This post follows a nanobody as it is redesigned against a DUF2384 domain-containing protein from Sanguibacter suaedae. Every structure here is modelled and every change in binding is a computed prediction; none has been checked by measurement.

Target sequence: MSISAIVEAHGNTTRMNDHEVARRLVNHLGATAVAALAGSKDAKAPFRWMKETTPSAGASERMRVAHRVWQVLADGENEHTARAWFVGANPLLGEQSPVLALREGRCTEVLQAATAFLDGSWGA

Starting nanobody: QVQLVESGGGLVQAGGSLRLSCAASGITFSINVMAWYRQDPGKQRALVARITRGGRTEYDDSVKGRFTISRDNAKNTVHLQMNSLKPEDTAVYYCNAENYLFREDYWGQGTQVTVSS

Structure prediction before any mutation:
């Protein structure tokens, strides 16, 4: 059993740098949604984050929450369902979309809404 | 109030089989990534097998083809079927639940597996 296996068990998303998180989210959700959820007024900011620019701490936090949610939603579901969840009105978020709730810093509420969705959709 | 309770460990001869079980309570089981870790005397815990909510599995190379992890979300249990056991598999085995959304880990107290030559 290697040191790498031990470290991987405790922090898969944590080890990923901001540029890679941005790249993956843009591939999944598109740059417009990523800019929105990260709290940026600049729709092109995610393209810069993918390459050379370090996002603010707040934008990084929001993107990392979104990436964790995406990973869990896409496991066992199709990507269309995961994408639709991010942009659709959510009753646990006051009929706001998860993208817009993340933009407002409501990270814990988004994680709770994702938990409720996944628990209700998990079948035997 | 989270509890992970392992069972099924014991003494077995090389070449034999054991089936480890872990019963979970106090968590939203279905969204957790479940895993088995082992701990050798004097060493840190090491990943043996992992299974995601969707059923995707990962194994340490040393157990691939011999061990099978499975889960039953209706019963809140995870299992490790250990076949073709070797003396090198002797360790304390721990059940682990990881909530990726909230970045939380929970651990059982462990079950001893001893493989005699």
């Amino acid at each position: 059993m290697s040191i790498s296996a031990i470290v991987e068990a405790h922090g898969n998303t944590t080890r990923m740098n901001d540029h890679e998180v941005a790249r993956r989210l843009v591939n999944h959700l598109g740059a417009t949604a990523v800019a929105a959820l990260a709290g940026s007024k600049d729709a092109k900011a995610p393209f810069r984050w993918m390459k050379e620019t370090t996002p603010s701490a707040g934008a990084s936090e929001r993107m990392r929450v979104a990436h964790r949610v995406w990973q869990v939603l896409a496991d066992g579901e199709n990507e269309h369902t995961a994408r639709a969840w991010f942009v659709g009105a959510n009753p646990l978020l006051g009929e706001q979309s998860p993208v817009l709730a993340l933009r407002e810093g409501r990270c814990t509420e988004v994680l709770q809404a994702a938990t409720a969705f996944l628990d209700g959709s998990w079948g035997a | 109030q989270v509890q992970l309770v392992e069972s099924g460990g014991g003494l077995v001869q090389a070449g034999g089989s054991l089936r480890l079980s872990c019963a979970a309570s106090g968590i939203t089981f279905s969204i957790n990534v479940m895993a088995w870790y082992r701990q050798d005397p004097g060493k840190q815990r090491a990943l043996v097998a992992r299974i995601t909510r969707g059923g995707r599995t990962e194994y340490d190379d040393s157990v691939k083809g011999r061990f099978t992890i499975s889960r039953d979300n209706a019963k809140n249990t995870v299992h490790l079927q250990m076949n073709s056991l070797k003396p090198e598999d002797t360790a304390v085995y721990y059940c682990n639940a990881e909530n990726y959304l909230f970045r939380e880990d929970y651990w059982g107290q462990g079950t001893q597996v001893t493989v005699s030559s």

Residues are numbered sequentially along each chain, so the nanobody numbers follow no antibody scheme. The modelled site is mostly helical, and all three binding loops reach it. In CDR1, T28 and S30 meet the target's D119, while I31 sits against its T115 and L118. In CDR2, T52, R53 and G54 all hydrogen-bond to the target's D75. In CDR3, L101 lies among the target's V69, V72, L111 and A114, with Y100 against V72 and F102 against L111. Two places put like charges close together: the binder's E58 near the target's E8, and its R103 near the target's R68.

Each candidate below changes one or two binder residues in the baseline, meaning the best design so far. A candidate predicted to bind better becomes the new baseline; otherwise the baseline stays. Try guessing each answer before reading on.

Do E98Y and L101Y together make a gain-of-affinity change? Both sit in CDR3. E98 only grazes the target's A9, whereas L101 nestles against V69, V72, L111 and A114, and its backbone hydrogen-bonds to R68.

Prediction: No, they reduce affinity, and by a large margin. The model finds no reliable placement for either tyrosine. A likely reason is that a bulky ring with a polar hydroxyl suits L101's greasy surroundings poorly, though the pair cannot be separated.

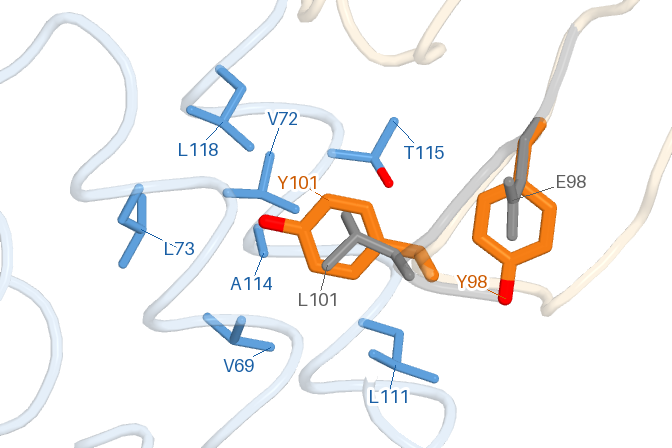
Close-up of L101Y and E98Y laid onto the earlier pose, with the old side chains gray, the new ones orange and target residues including V69, V72, L111 and A114 blue. Each close-up shows one of several predicted models, with close polar atoms joined by dashes; some don't hold up in repeat predictions, and the text doesn't count them.

Characterise the effect of S30P plus F102L on binding to the target. In CDR1, S30 hydrogen-bonds to the target's D119. In CDR3, F102 rests on L111.

Prediction: Unfavourable; binding suffers badly. Neither new residue has a dependable modelled position, so there are no new contacts to read. Proline cannot offer the side-chain hydroxyl that serine has, which may matter beside D119, but the blame could equally lie with F102L.

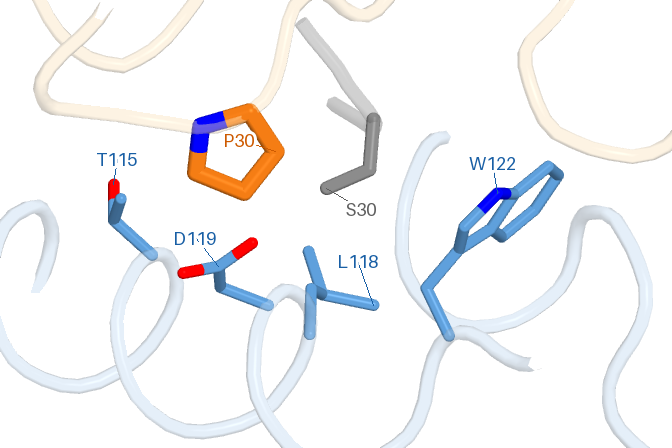
Close-up of S30P laid onto the earlier pose, with the target's T115, L118, D119 and W122.

Is I31L likely to make the binder stickier toward the target? This CDR1 isoleucine sits against the target's T115 and L118, and leucine has the same number of carbons, branched differently.

Prediction: No, likely much less sticky. The model gives no trustworthy pose for L31. Since both residues are equally greasy, the inference is that side-chain shape matters here, and this change is tested alone.

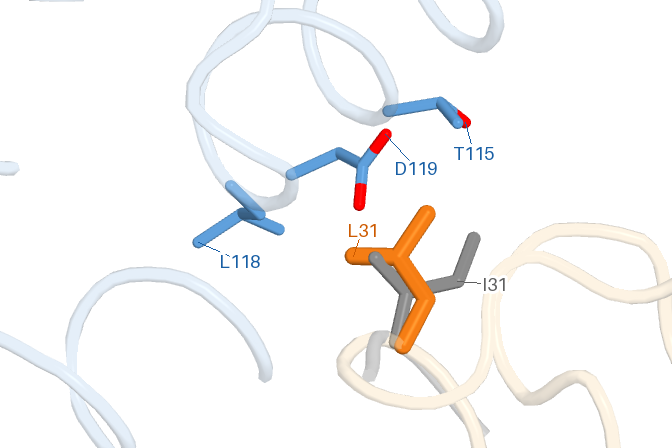
Close-up of I31L beside the target's T115, L118 and D119.

Does S30R with R50G disrupt the binder's association with the target? S30 hydrogen-bonds to D119 from CDR1, while R50 in CDR2 only brushes the target's E8 and A9.

Prediction: No, association is essentially unaffected. R30 now lies against D119 and forms a salt bridge with it, as opposite charges would favor. G50 makes no lasting contact. The contacts don't show why the new salt bridge brings no net gain; losing R50 may offset it.

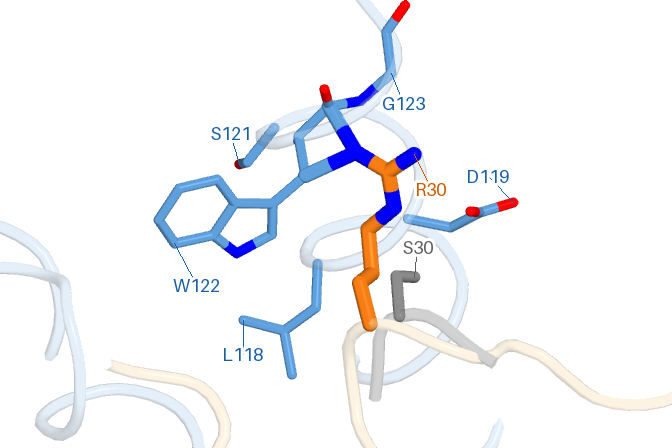
Close-up of S30R near the target's L118, D119, S121 and W122.

Is F102L, this time alone, a gain-of-affinity substitution? F102 is the CDR3 residue resting on the target's L111, and the change swaps an aromatic ring for a smaller aliphatic chain.

Prediction: No, it reduces affinity sharply. No reliable pose emerges for L102. The likely reason is that leucine covers less of the greasy surface around L111 than the broad phenylalanine ring does. Alone, this change is enough to spoil the prediction, so S30P's share in the earlier pair stays unknown.

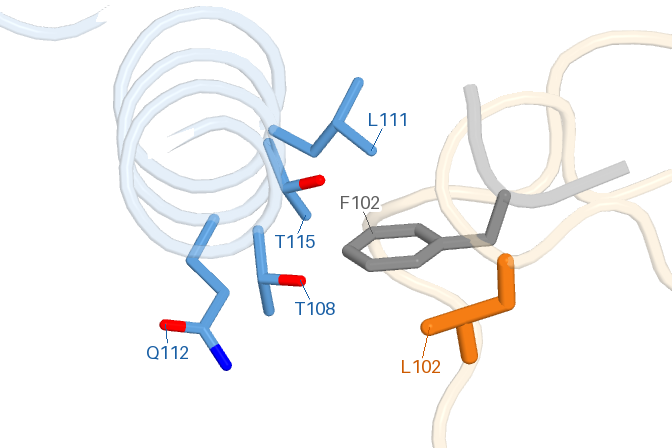
Close-up of F102L laid onto the earlier pose, with the target's T108, L111, Q112 and T115.

Characterise the effect of S30I plus L101W on binding to the target. S30 holds its hydrogen bond to D119; L101 fills the greasy patch of V69, V72, L111 and A114 while its backbone bonds to R68.

Prediction: Unfavourable; binding suffers heavily. Once again the model cannot place the new side chains with confidence. Tryptophan is greasy but far larger than leucine, so size is a plausible problem at 101, although S30I may contribute too.

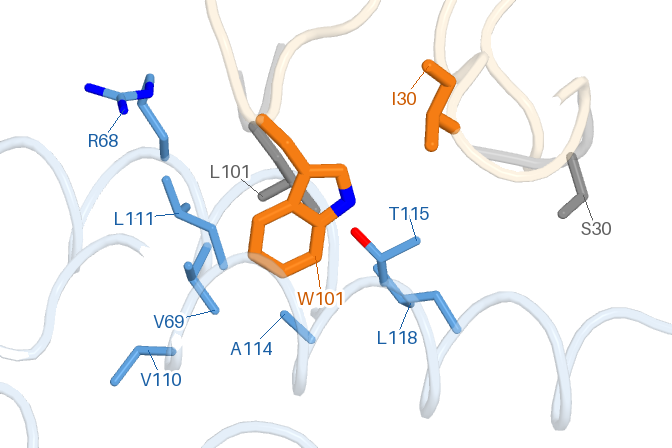
Close-up of L101W and S30I laid onto the earlier pose, with target residues including R68, V69, L111, A114 and L118.

Is T28Q likely to make the binder stickier toward the target? T28, in CDR1, lies against the target's D119. Glutamine is longer and still polar.

Prediction: No, likely less sticky. Q28 makes only glancing contact with T115 and D119. Its longer, more flexible side chain may simply settle less well than compact threonine.

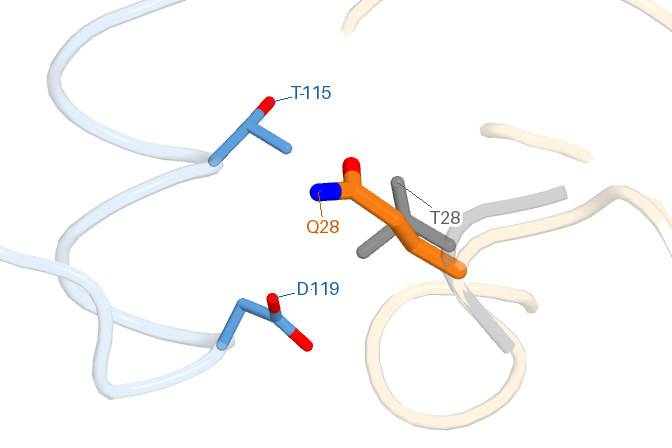
Close-up of T28Q beside the target's T115 and D119.

Does pairing I31V with R103E disrupt the binder's association with the target? I31 touches T115 and L118. R103, in CDR3, lies against the target's R68, placing two positive charges side by side.

Prediction: No, association is promoted. V31 keeps the contacts with T115 and L118, while E103 lies against R68 and forms a salt bridge with it. The whole pose also shifts. Replacing repulsion with attraction at R68 is the likeliest reason, though neither change is tested alone. Both carry forward in the new baseline.

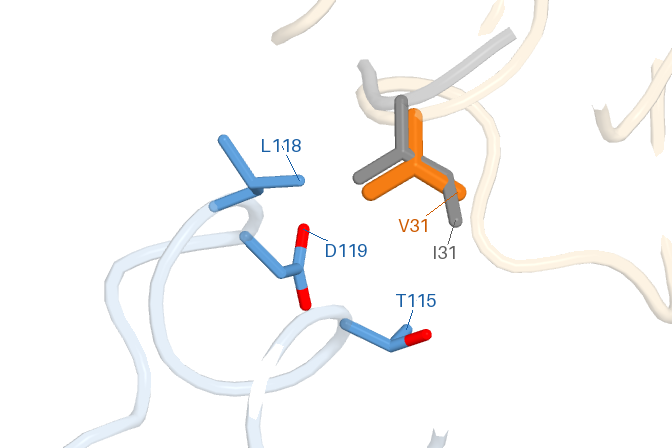
Close-up of I31V beside the target's T115, L118 and D119.

Is E58N a gain-of-affinity substitution? In the new baseline, E58 in CDR2 has no lasting contact with the target, and asparagine removes its negative charge.

Prediction: No, it reduces affinity. N58 just grazes the target's I6, and the pose shifts. The contacts don't explain the loss.

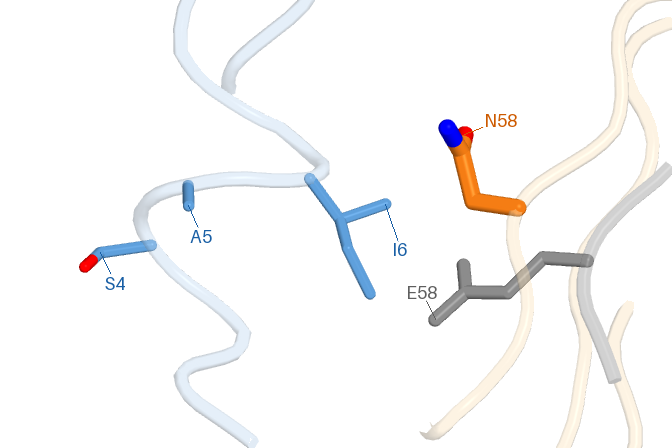
Close-up of E58N near the target's S4, A5 and I6.

Characterise the effect of S30I, now on its own, on binding to the target. S30 still hydrogen-bonds to D119, and isoleucine exchanges that polar group for greasy bulk.

Prediction: Unfavourable; binding suffers. The pose shifts and I30 touches T115, L118 and D119. Other binder residues gain contacts as well: R53 with the target's W122, E58 with I3 and Y100 with G11. More contact doesn't mean better binding here, perhaps because a greasy side chain cannot satisfy the charged D119 as serine does.

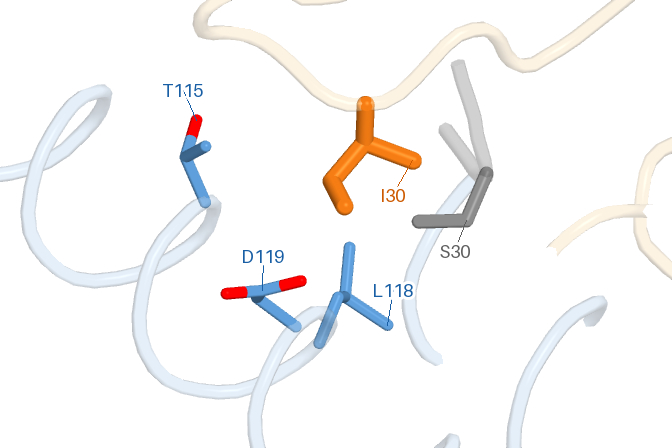
Close-up of S30I, with the old binder laid onto the new pose, near the target's T115, L118 and D119.

Is the pair S30R and Y100I likely to make the binder stickier toward the target? S30 hydrogen-bonds to D119. Y100, in CDR3, lies against the target's R68, Q71 and V72 and hydrogen-bonds to Q71.

Prediction: Yes, likely stickier. In a shifted pose, R30 lies against D119 and its side chain hydrogen-bonds to that residue's backbone. I100 keeps V72, loses the contacts with Q71, and hydrogen-bonds to R68 through its own backbone. A greasy isoleucine plausibly suits V72, but the two changes can't be credited separately. Both join the baseline.

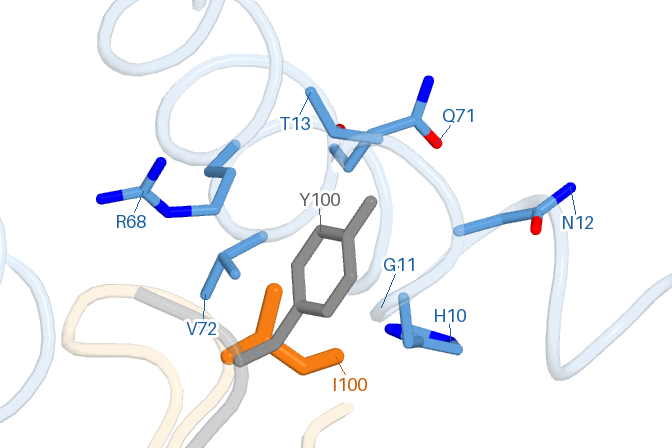
Close-up of Y100I near target residues including H10, R68, Q71 and V72.

Does R56F with L101M disrupt the binder's association with the target? R56, in CDR2, forms a salt bridge with the target's D75. L101 holds its greasy patch, now including T115, plus the backbone bond to R68.

Prediction: Yes, association is strongly disrupted. F56 has no lasting contact, whereas M101 reproduces every one of L101's. The pose shifts, and T28 and R30 lose their hold on D119, T28 also leaving T115. Losing the charge pair with D75 is the likelier culprit, but L101M isn't cleared.

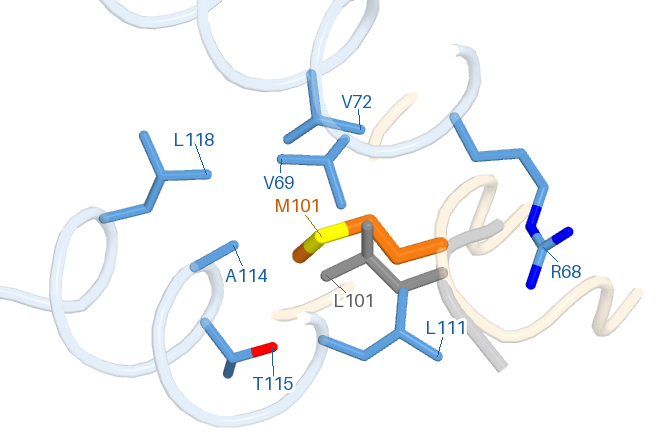
Close-up of L101M among target residues including R68, V69, V72, L111 and A114.

Is T52Y together with I100Y a gain-of-affinity change? T52, in CDR2, hydrogen-bonds to D75. I100 sits against V72 with its backbone bonded to R68, and the second change restores the tyrosine of the starting design.

Prediction: No, it reduces affinity sharply. Y52 only skims D75, and Y100 lies against the target's H10 and V72 without the backbone bond to R68. The pose shifts, and R53 loses a salt bridge with E77. The lost hydrogen bond from T52 to D75 may be part of the cause, with the two changes still entangled.

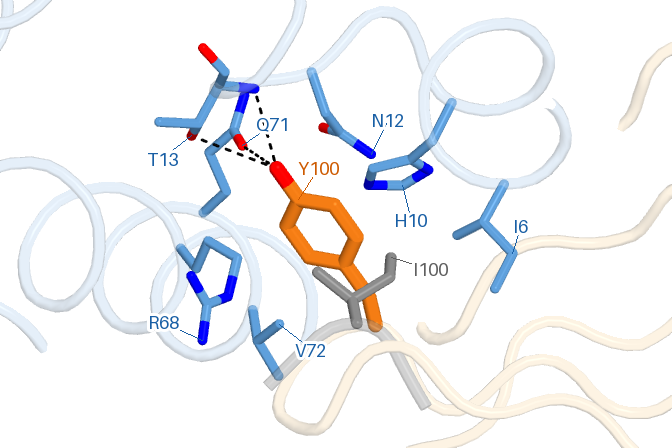
Close-up of I100Y near target residues including H10, R68, Q71 and V72.

Characterise the effect of G54D on binding to the target. G54, in CDR2, has no side chain to speak of, and its backbone hydrogen-bonds to the target's D75.

Prediction: Unfavourable; binding suffers greatly. D54 sets a negative charge close to D75's own, and like charges repel. The pose shifts: T28 gains a hydrogen bond to D119, and R30 gains a salt bridge with E77 and a side-chain bond to L118's backbone. Meanwhile R30 leaves D119, V31 leaves L118, and T52 loses its bond to D75.

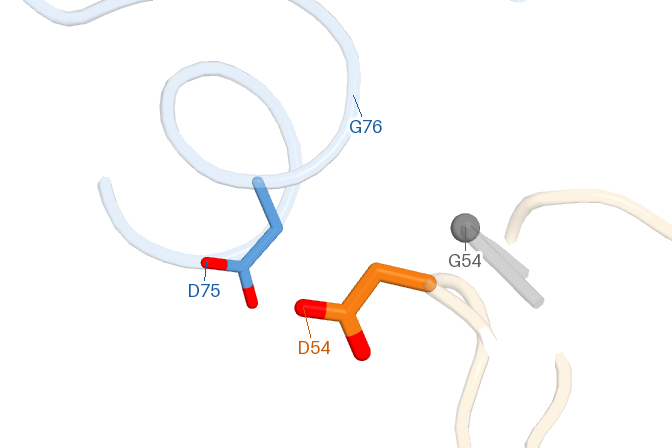
Close-up of G54D facing the target's D75 and G76.

Is the pair E58D and Y59F likely to make the binder stickier toward the target? Both residues are in CDR2, and both only skim the target's I3.

Prediction: No, likely unchanged. Neither D58 nor F59 keeps a lasting contact. With so little touching beforehand, there is probably little to lose, and aspartate preserves the negative charge that E58N removed.

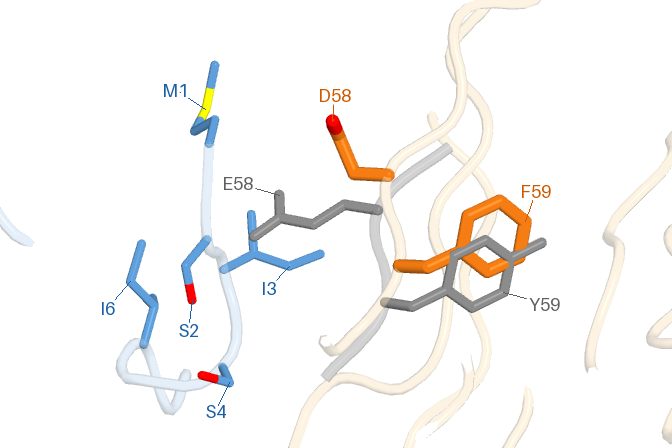
Close-up of E58D and Y59F near target residues including M1, I3 and I6.

Does R53Y disrupt the binder's association with the target? R53, in CDR2, bonds to D75 through its backbone, forms a salt bridge with E77 and lies against L118.

Prediction: Yes, association is disrupted. Y53 touches V72, D75 and G76, and its side chain hydrogen-bonds to V72's backbone, in a shifted pose. Tyrosine carries no positive charge for E77, and no other binder residue is seen stepping in, which may explain the loss.

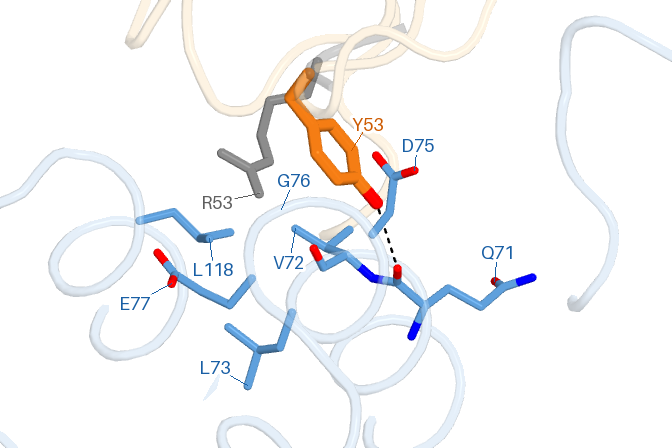
Close-up of R53Y near target residues including V72, D75, G76, E77 and L118.

Is R53G a gain-of-affinity substitution? The same arginine, with its D75, E77 and L118 contacts, now gives way to the smallest residue of all.

Prediction: Yes, affinity improves. G53 scarcely meets D75, but the pose shifts and R30 takes over: it forms a salt bridge with E77, and its side chain hydrogen-bonds to the backbones of G76 and L118. R30 leaves D119, and F102 leaves Q112. Removing the large side chain at 53 plausibly frees E77 for R30. This change enters the baseline.

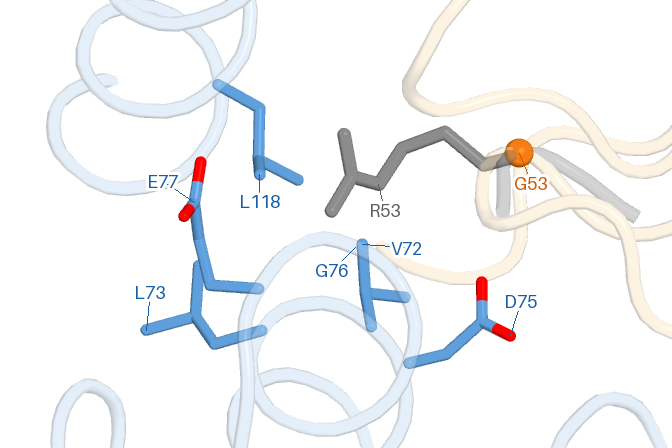
Close-up of R53G near target residues including D75, G76, E77 and L118.

Characterise the effect of I100P on binding to the target. I100 sits against H10 and V72, with its backbone hydrogen-bonded to R68.

Prediction: Neutral; binding is essentially unaltered. P100 keeps the same contacts, including the backbone bond to R68, which fits the flat result. The baseline keeps isoleucine.

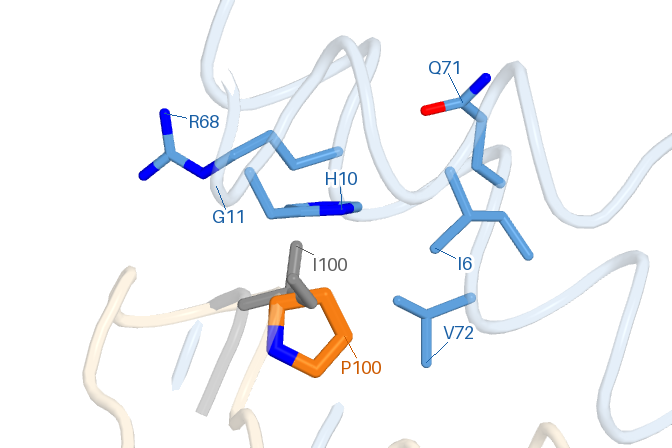
Close-up of I100P near target residues including H10, R68, Q71 and V72.

That leaves the R53G candidate as the overall best. It carries S30R, I31V, R53G, Y100I and R103E, and is predicted to bind far better than the starting design.

Final nanobody: QVQLVESGGGLVQAGGSLRLSCAASGITFRVNVMAWYRQDPGKQRALVARITGGGRTEYDDSVKGRFTISRDNAKNTVHLQMNSLKPEDTAVYYCNAENILFEEDYWGQGTQVTVSS

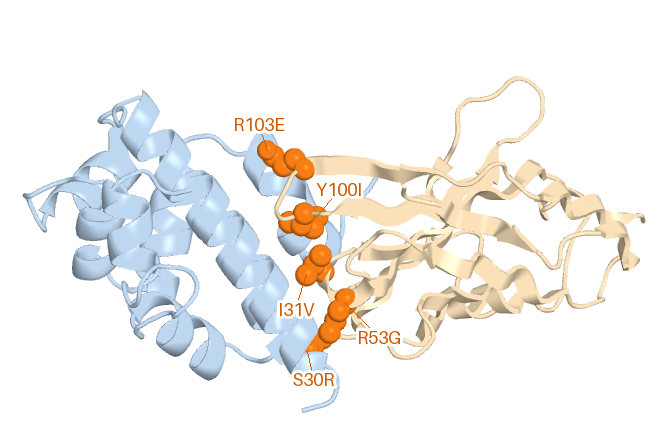
The whole final complex, with the target pale blue, the binder pale orange and the side chains that differ from the start shown as orange spheres.

So what does this target want from a binder? The predictions favor a greasy centre ringed by well-matched charges. At the centre, L101 fits among V69, V72, L111, A114 and T115. Tyrosine, tryptophan and methionine there all appear in much weaker candidates, though always beside another change. F102 should stay aromatic over L111, since leucine alone is costly. Position 31 wants a side chain branched like isoleucine or valine, not leucine. Position 100 accepts isoleucine or proline against H10 and V72; returning to tyrosine fares badly, but only in company with T52Y.

Around that centre, the target's acidic D75 and E77 call for hydrogen bonds and positive charge. T52, the backbone of G54 and R56 all serve D75. Keep 54 free of negative charge, and treat changes at 52 and 56 warily, as both are tested only in pairs. Arginine at 30 reaches E77 best once 53 is glycine, while isoleucine at 30 and tyrosine at 53 are both predicted to weaken binding. Across the site, the target's basic R68 favors an acidic partner such as E103, a lesson that arrives together with I31V.

At the edges, compact T28 is preferred to glutamine, and E58 tolerates aspartate, alongside Y59F, better than asparagine. Above all, count partners rather than contacts: S30I and R53Y both gain new contacts, yet both are predicted to bind less well.